Researcher: The surface this antibody Fv covers is mostly helical, with a short loop, and mixes hydrophobic, polar and charged side chains. It belongs to the chloroplast transcription termination factor MTERF1 of Arabidopsis thaliana.

The target sequence is: AGETSDTGILFREKLIYLQDLNVDPHKALRVNPSLRSAPISSVVSVETLLSSTGLSRPAVGRILDMFPDLLTSDPESEILPVLRFLSNEISISEQDIPKSISRCPRLLISSVDYQLRPALTFLKTLGFVGRDTITSRNTVLLVSNVERTLIPKIEYLEEGLGFTREEVAKMVVRSPALLTYSVDNNLVPKVEFFIEEMRGDVKELKRFPQYFSFSLERKIKPRHRLLKEHGILMPLSEMLKVSDGQFNHWLLELRLRSAERR

The starting antibody is: VH: QVQLVESGGGVVRPGRSLRLSCAASGFTFDNYGINWVRQAPGKGLEWVAIISWDGSNKYYRDSVKGRFTISRDDSKNTLYLQMNSLRTEDTAVYYCARHPYIWSGYRTFGMDVWGLGTTVTVSS VL: DIVMTQSPLSLSVTPGEPASISCRSSQSLLYSNGYNWLDWYLQKPGHSPQLLIYWGSYKASGVPDRFSGSGSGTEYTLKISRVEAEDVGVYYCMQALQTPFTFGQGTKLEIK

In silico complex, binder last:
């Protein structure tokens, strides 16, 4: 015989267990009301599965606090399929599984059939195959919805910048982080600044897509302002690849050379 | 009902072979790692071997390495232990026991379901 | 091989009284992920073993509240708060940190 619900005195034991894991019990109950009636043994079985991957107890607690719906998940039917997908279809090594999960805990709440595999299939069409395949370091791409998230980013790069699908595919395979940037909050403002203020050639963005990884306010704008003040033209890669110290050193050298010619 | 049932035990002379089977029912067999554990008459428990959920990792106690082979047939929900070159020291009751969610074949936490055991007697 | 040493090897207890069984390992069972890889099993007379405790202190499904596990590293304790007649049998600790997995010698619990 088994328990059908876990009420009364056993409810307090569940709250203590959650606190011991550093899961906020009030937040967890608010997000997942089913937790109130779930047997404590079912909740512990989720910790058991996650820890079996090699995740530390603090990491398990952090994941469960972030996604309390996992506390009432069936490990065999809802969580294990994700782990098998990462191992068998992505071919992530046993020792890298916990790193991949820690890097992207959202994987654990994602449907293999409706989210992860379709995302993988789409990414393969862009060239994420062979040596360029998805690894434990970029599994975050798999939790992005193909239609609502990945395709709009690809379409912006094609239509907004005038690149072919083949060119965009090469760009994102070389710089996968491009698929993690918001169109509205990252790509658009940086493209607008590059074209309108810097008077740049969009072909340079194709050659140096890392442009989108730099802070617009903390790095791009300040360095552009300094170069403009001194009448200096510099390729994006030379402008942005170097530390603030090296950039200021180069700028000082160029100013001194100009003064010496006079 | 979650169940493991061993079979294939018997009385044999030293140097002979036996094959033990462990039939699983009531759970998704290929999600679990499975052990063989033995107990000599009047003695304590002794771990023998483990096979991972996908069969890719197999580990044995030193005294049976090279003589015993653990295997699984997921289409039949059955675990096997092929025991060759049997010695009198191998006389024991043999249990199969499953782990929940074995990810690494060399680390385990809790054998939650055990069979009833099958007896192997090796004598001249 | 990690050697597991239990004490006492035999225990005779009056019903309703507490019992305590110790298990020591030759090296730490604390894994880098923060879990202690130690199990406790009970083998009742004429039966196969059953899991009581895993990871040193986690009770298996269906195990009565009178059983508890504690300890860390190299030293572990199984406690029974009030021994009942059905608790008779042999108790084993087992390390599950690395192969070959190893059991303690067993502790036989009897009712006075």
């Amino acid at each position: 015989a088994g328990e059908t619900s876990d009420t009364g005195i056993l409810f307090r034991e569940k709250l203590i267990y959650l606190q011991d894991l550093n899961v906020d019990p009030h937040k967890a109950l608010r997000v997942n009301p089913s937790l109130r009636s779930a047997p404590i043994s079912s909740v512990v079985s989720v910790e058991t599965l996650l820890s079996s991957t090699g995740l530390s107890r603090p990491a398990v607690g952090r994941i469960l606090d972030m996604f309390p719906d996992l506390l009432t998940s069936d490990p065999e039917s809802e969580i294990l399929p994700v782990l098998r997908f990462l191992s068998n279809e992505i071919s992530i090594s046993e020792q890298d599984i916990p790193k991949s999960i820690s890097r992207c805990p959202r994987l654990l709440i994602s449907s293999v059939d409706y989210q992860l595999r379709p995302a993988l299939t789409f990414l393969k069409t862009l060239g994420f195959v062979g040596r360029d395949t998805i690894t434990s370091r970029n599994t975050v791409l798999l939790v992005s919805n193909v239609e609502r998230t990945l395709i709009p980013k690809i379409e912006y790069l094609e239509e907004g910048l005038g690149f072919t699908r083949e060119e965009v595919a090469k760009m994102v395979v070389r710089s996968p982080a491009l698929l993690t940037y918001s169109v509205d909050n990252n790509l658009v403002p940086k493209v607008e600044f590059f074209i309108e203020e810097m008077r740049g050639d969009v072909k340079e963005l194709k050659r140096f897509p890392q442009y989108f990884s730099f802070s617009l306010e903390r790095k791009i704008k300040p360095r552009h302002r300094l170069l403009k003040e001194h009448g200096i033209l510099m390729p994006l890669s030379e402008m942005l690849k170097v530390s603030d110290g090296q950039f200021n050193h180069w700028l000082l050298e160029l100013r001194l050379r100009s003064a010496e010619r006079r | 009902q979650v169940q493991l049932v061993e079979s294939g035990g018997g009385v044999v002379r030293p140097g002979r072979s036996l094959r033990l089977s462990c039939a699983a029912s009531g759970f998704t067999f290929d999600n679990y790692g499975i052990n063989w554990v033995r107990q000599a008459p009047g003695k304590g428990l002794e771990w023998v071997a483990i096979i991972s959920w996908d069969g890719s990792n197999k580990y044995y106690r030193d005294s049976v390495k090279g003589r015993f082979t653990i295997s699984r047939d997921d289409s039949k929900n059955t675990l096997y232990l092929q025991m060759n070159s049997l010695r009198t020291e191998d006389t024991a009751v043999y249990y199969c026991a499953r782990h929940p969610y074995i990810w690494s074949g060399y680390r385990t936490f809790g054998m939650d379901v055990w069979g009833l055991g099958t007896t192997v007697t090796v004598s001249s | 091989d990690i050697v597991m040493t239990q004490s006492p090897l035999s225990l005779s207890v009056t019903p309703g009284e507490p019992a305590s069984i110790s298990c020591r390992s030759s090296q730490s069972l604390l894994y880098s992920n923060g879990y202690n890889w130690l199990d406790w099993y009970l083998q009742k007379p004429g039966h196969s073993p059953q899991l009581l405790i895993y990871w040193g202190s986690y009770k298996a499904s269906g195990v009565p509240d009178r059983f508890s596990g504690s300890g860390s590293g190299t030293e572990y304790t199984l406690k029974i708060s009030r021994v009942e007649a059905e608790d008779v049998g042999v108790y084993y600790c087992m390390q599950a940190l690395q192969t070959p997995f190893t059991f303690g010698q067993g502790t036989k619990l009897e009712i006075k």

Numbering runs sequentially along each chain. How does the antibody sit?

Modeller: All structures and binding effects here are inferred by computation, not measured. Heavy-chain CDR-H1 hydrogen-bonds to target Glu76 and Arg84, while the aromatic residues of CDR-H3 lie against the helices. The light chain covers target residues between Val44 and Arg57.

Researcher: What happens with heavy-chain N31H plus light-chain W37Y and K59R?

Modeller: Predicted affinity decreases sharply against the starting design, which remains our reference. Heavy-chain Asn31 in CDR-H1 hydrogen-bonds to target Glu76 and Arg84 and rests against Leu80. Its amide both donates and accepts hydrogen bonds, and a bulkier histidine may not reproduce that geometry. Neither light-chain position has a steady contact in the reference. The variant cannot be placed reliably, so its contacts are unknown.

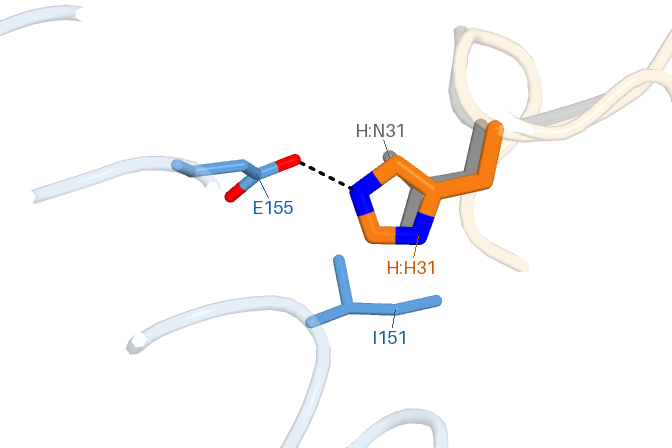
Heavy-chain N31H, with the old binder overlaid on the new pose, the old side chain gray, the new one orange, and target Ile151 and Glu155 blue. Throughout, dashed lines are the polar contacts of just the one model drawn; some don't hold up in repeat predictions, and the text doesn't count them.

Researcher: And heavy-chain W103S with light-chain N33H and Y35E?

Modeller: There is a large decrease in predicted affinity, with no dependable pose. Heavy-chain Trp103 in CDR-H3 lies against target Thr53, Leu83, Ser87, Glu94 and Ile97, a patch serine is too small to cover. In CDR-L1, light-chain Asn33 hydrogen-bonds to the target backbone at Ser51 and Leu55. Light-chain Tyr35 bonds to target Glu47, which a glutamate would probably repel. Any of these mutations could be responsible.

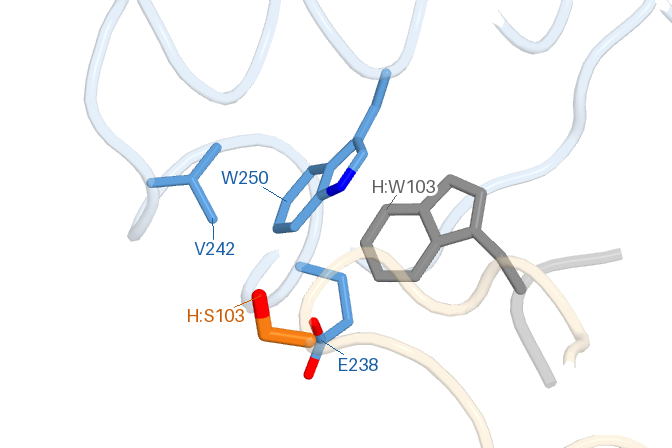
Heavy-chain W103S, with the old binder overlaid on the new pose and target Glu238, Val242 and Trp250 drawn.

Researcher: What about heavy-chain S56Y with light-chain W37Y and K59R?

Modeller: Predicted affinity is essentially unchanged, and the reference stays. These positions, in CDR-H2, CDR-L1 and CDR-L2 respectively, make no lasting target contact before or after. Since the light-chain pair is tolerated here, heavy-chain N31H becomes the likeliest cause of the first variant's loss.

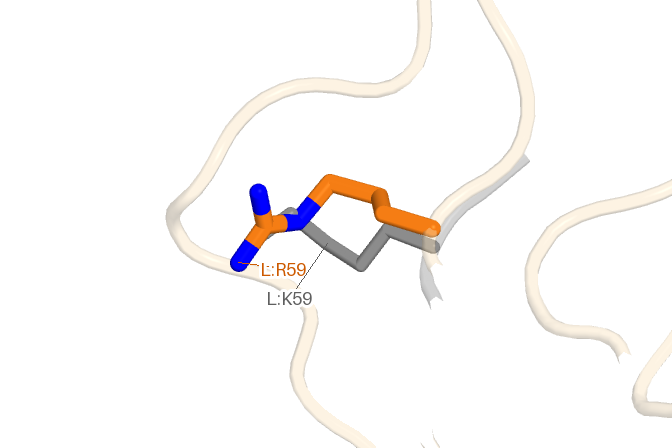
Light-chain K59R, with no target residue near enough to draw.

Researcher: Suppose that light-chain pair, W37Y and K59R, comes with heavy-chain S56R and R98K.

Modeller: Predicted affinity increases, and all four mutations enter the reference. Heavy-chain Arg56 grazes target Ser87 and Asn88, which the shorter serine does not engage. Heavy-chain position 98, at the base of CDR-H3, stays off the target, as do both light-chain positions. Arginine's reach may help, but the contact is faint and its effect is not isolated.

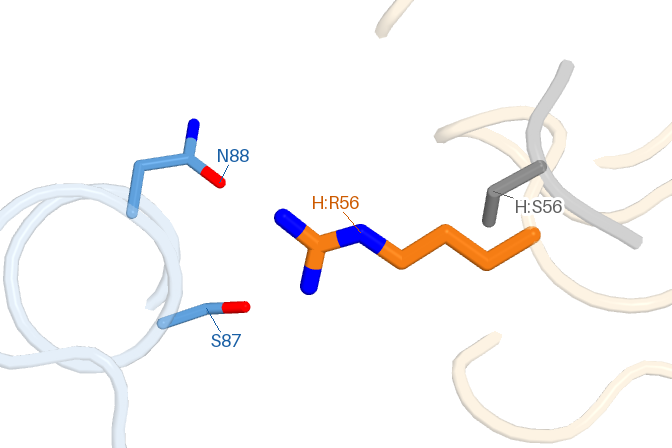
Heavy-chain S56R with target Ser87 and Asn88.

Researcher: How do heavy-chain Y101L, W103N and S104Y fare in CDR-H3?

Modeller: They leave predicted affinity about level and are not kept. Heavy-chain Tyr101 meets target Leu49 and Pro75, whereas leucine meets Thr48 and Leu49. Asparagine at heavy-chain 103 gives up tryptophan's packing against target Ser52, Thr53 and Glu94. Heavy-chain Tyr104 still touches target Glu94 but loses serine's hydrogen bond. Elsewhere, heavy-chain Ile102 picks up target Leu49, and some light-chain contacts with target Thr48 and Ser51 disappear. New packing may offset the losses, so the tryptophan does not look indispensable.

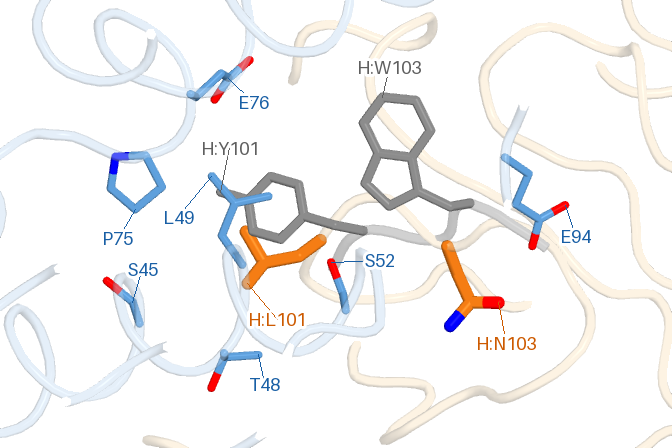
Heavy-chain Y101L and W103N with target residues including Thr48, Leu49, Ser52, Pro75 and Glu94.

Researcher: What comes of heavy-chain D30W and N31D with light-chain W55H and Y58H?

Modeller: Predicted affinity decreases, so the reference holds. Heavy-chain Asp30 has a salt bridge and a backbone hydrogen bond to target Arg84, and tryptophan keeps neither. Heavy-chain Asp31 takes over the salt bridge but loses asparagine's contacts with target Leu80 and Glu76, the latter plausibly through charge repulsion.

In CDR-L2, light-chain Trp55 covers target Thr48 and Ser51, while histidine only brushes Ser51. Light-chain His58 retains target Val44 and the bond to Glu47 and adds Tyr17, but lacks tyrosine's bond to Arg57. Heavy-chain packing also shifts elsewhere, and no single mutation can be blamed.

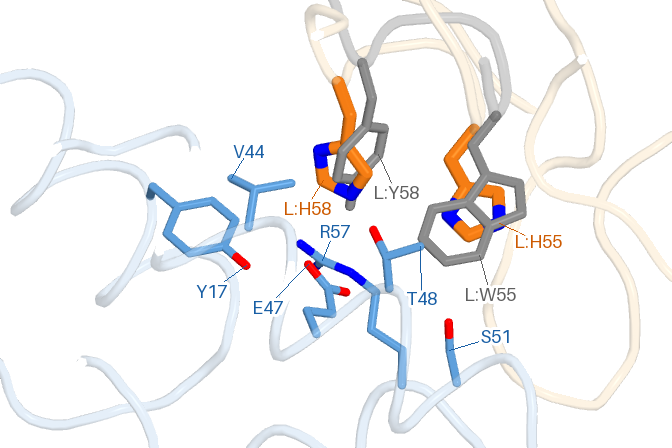
Light-chain Y58H and W55H with target Tyr17, Val44, Glu47, Thr48, Ser51 and Arg57.

Researcher: And heavy-chain R56S and K98R, together with light-chain G56A and A60F?

Modeller: This variant increases predicted affinity and becomes the reference. The heavy chain is back to its starting sequence, and the light chain carries W37Y, G56A, K59R and A60F. Heavy-chain position 56 loses its faint touch on target Ser87 and Asn88, and none of the mutated residues, including the new CDR-L2 pair, holds a steady contact. Heavy-chain Tyr32 gains packing against target Glu76, while some packing against target Ser56 and Ser87 is lost. The contacts do not explain the gain.

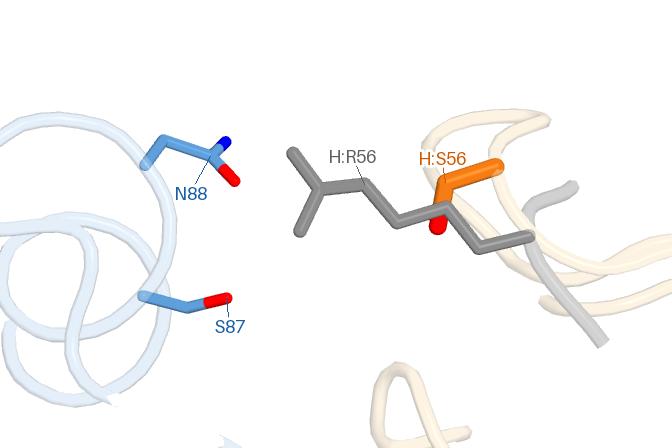
Heavy-chain R56S with target Ser87 and Asn88.

Researcher: What does light-chain N33Y do alone?

Modeller: Predicted affinity decreases steeply, and the mutation is dropped. In the reference, light-chain Asn33 hydrogen-bonds to the backbone of target Ser51, and its own backbone pairs with that of target Arg57. No trustworthy pose emerges with tyrosine. I infer that this close approach to the target's main chain suits a small amide and leaves little room for a ring.

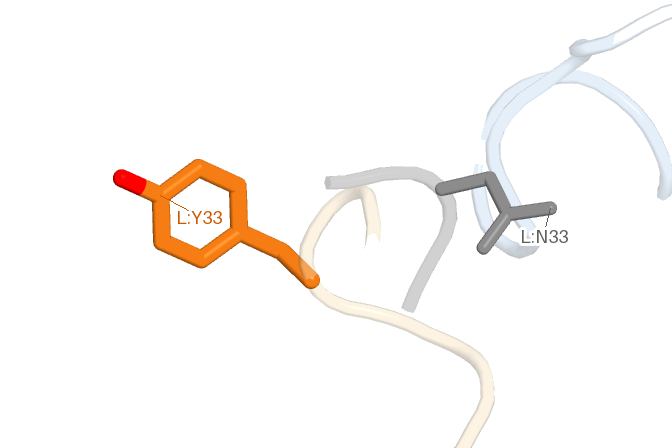
Light-chain N33Y, with the old binder overlaid on the new pose and no target residue close enough to draw.

Researcher: How about heavy-chain R98K with G110A?

Modeller: The pair decreases predicted affinity, leaving the reference in place. Neither CDR-H3 position engages the target before or after. Heavy-chain Thr28 even gains hydrogen bonding to target Glu76, and heavy-chain Tyr101 reaches target Ser45, so the contacts leave this loss unexplained.

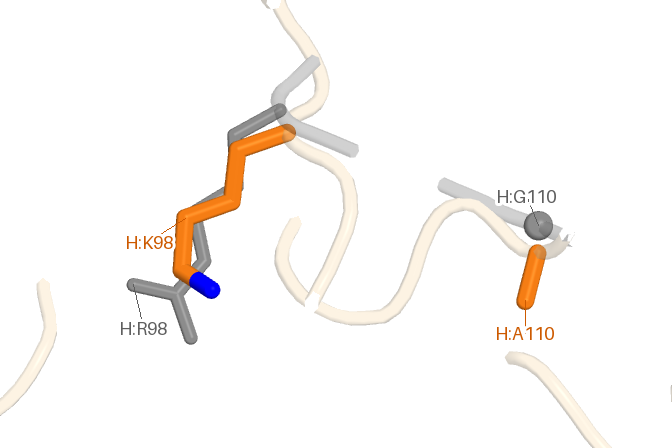
Heavy-chain R98K and G110A, with no target residue within drawing distance.

Researcher: What is the result of heavy-chain S56R, M111F and V113I?

Modeller: An increase in predicted affinity makes this the reference. Unlike serine, heavy-chain Arg56 hydrogen-bonds to target Asn88, a natural role for a long side chain tipped with donors. Heavy-chain positions 111 and 113 have no steady target contact in either form, though they could influence the shape of CDR-H3. This variant alone cannot apportion the credit.

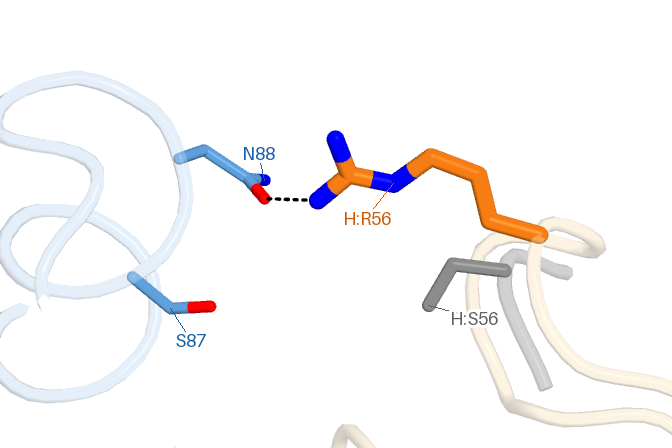
Heavy-chain S56R beside target Ser87 and Asn88.

Researcher: What follows from heavy-chain R56S, R98K and G110A?

Modeller: Predicted affinity decreases, and none is carried forward. Serine loses the hydrogen bond to target Asn88, while the two CDR-H3 positions remain out of contact. The missing bond is a plausible cause, but the accompanying pair is itself unfavorable in the previous reference.

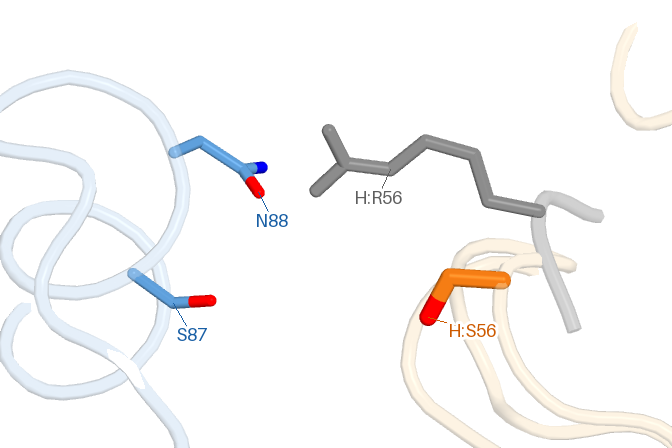
Heavy-chain R56S, shown with target Ser87 and Asn88.

Researcher: And heavy-chain R56S with T108P and G110A?

Modeller: Here too predicted affinity decreases, and the reference stands. The bond to target Asn88 again disappears, and heavy-chain positions 108 and 110 make no steady contact either way. Proline could constrain CDR-H3, but its effect cannot be separated from the others.

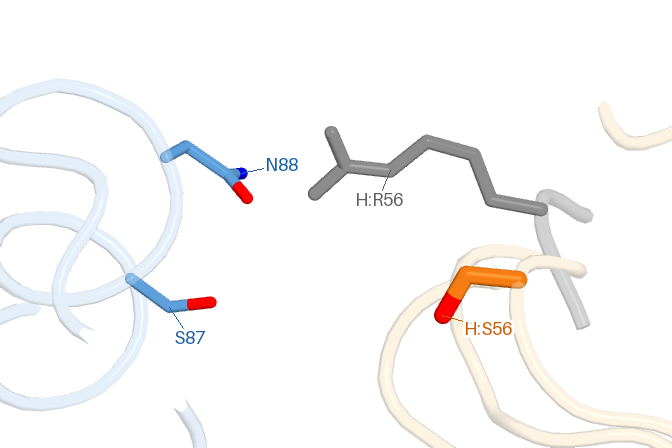
Target Ser87 and Asn88 alongside heavy-chain R56S.

Researcher: What about heavy-chain Y106K with G110A?

Modeller: Predicted affinity holds roughly steady, so the pair is not adopted. Heavy-chain Lys106 skims target Gln95, where tyrosine has no stable contact, and heavy-chain position 110 stays clear. Nearby, heavy-chain Tyr101 trades target Leu49 for Ser52 and Glu94, and heavy-chain Trp103 bonds to the backbone of target Ser52. Some contacts with target Arg84 and Val44 are lost, so the changes may cancel.

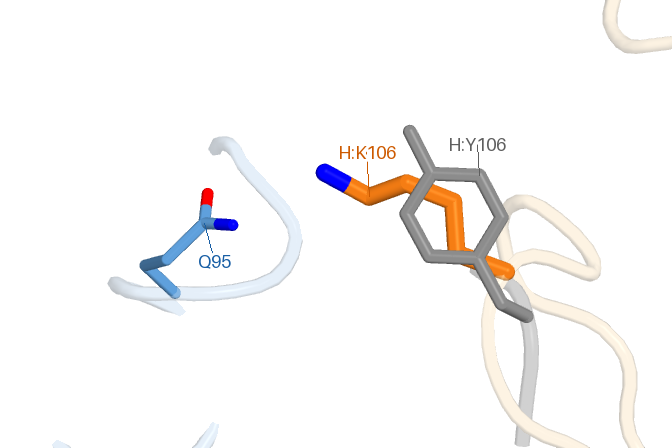
Heavy-chain Y106K with target Gln95.

Researcher: How do heavy-chain R98K and G110A behave in the current reference?

Modeller: There is no appreciable change in predicted affinity, and the reference is retained. Neither position contacts the target steadily, before or after. The pair's effect evidently depends on its background. The variant that also carries heavy-chain R56S fares worse, which supports a contribution from arginine here, probably through target Asn88.

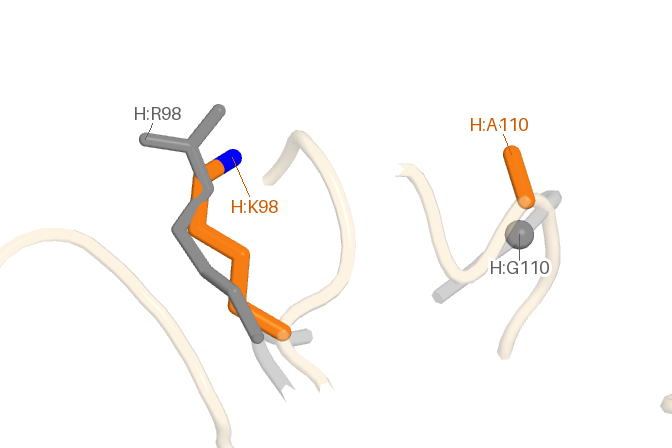
Heavy-chain R98K and G110A, with no target residue close enough to show.

Researcher: Which design is best overall?

Modeller: The current reference, with heavy-chain S56R, M111F and V113I and light-chain W37Y, G56A, K59R and A60F. Its predicted affinity increases greatly over the start, with moderate confidence in the modelled interface.

Its sequence is: VH: QVQLVESGGGVVRPGRSLRLSCAASGFTFDNYGINWVRQAPGKGLEWVAIISWDGRNKYYRDSVKGRFTISRDDSKNTLYLQMNSLRTEDTAVYYCARHPYIWSGYRTFGFDIWGLGTTVTVSS VL: DIVMTQSPLSLSVTPGEPASISCRSSQSLLYSNGYNYLDWYLQKPGHSPQLLIYWASYRFSGVPDRFSGSGSGTEYTLKISRVEAEDVGVYYCMQALQTPFTFGQGTKLEIK

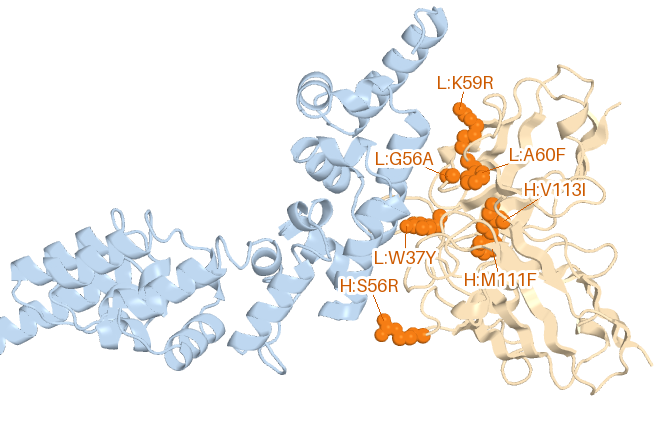
The whole final complex, with the target pale blue, the binder pale orange and side chains that differ from the start as orange spheres.

Researcher: What does this target want from a binder?

Modeller: The predictions favor small amides at light-chain 33, against the target backbone, and less certainly at heavy-chain 31, between target Glu76 and Arg84. In the final background they favor arginine at heavy-chain 56, reaching target Asn88, although an earlier variant improves while losing it.

Aromatics supply much of the packing. Light-chain Tyr35, Tyr54, Trp55 and Tyr58 cover the area around target Glu47, Thr48 and Ser51, with the tyrosines adding hydrogen bonds. Heavy-chain Tyr101, Trp103 and Phe109 lie on the helices, though CDR-H3 tolerates some repacking. The retained mutations outside the interface have no individually established benefit.

The clearest thing to avoid is tyrosine at light-chain 33. On evidence from combined mutations only, the predictions also disfavor histidine at heavy-chain 31, acids facing target Glu47 or Glu76, and smaller rings at light-chain 55 and 58.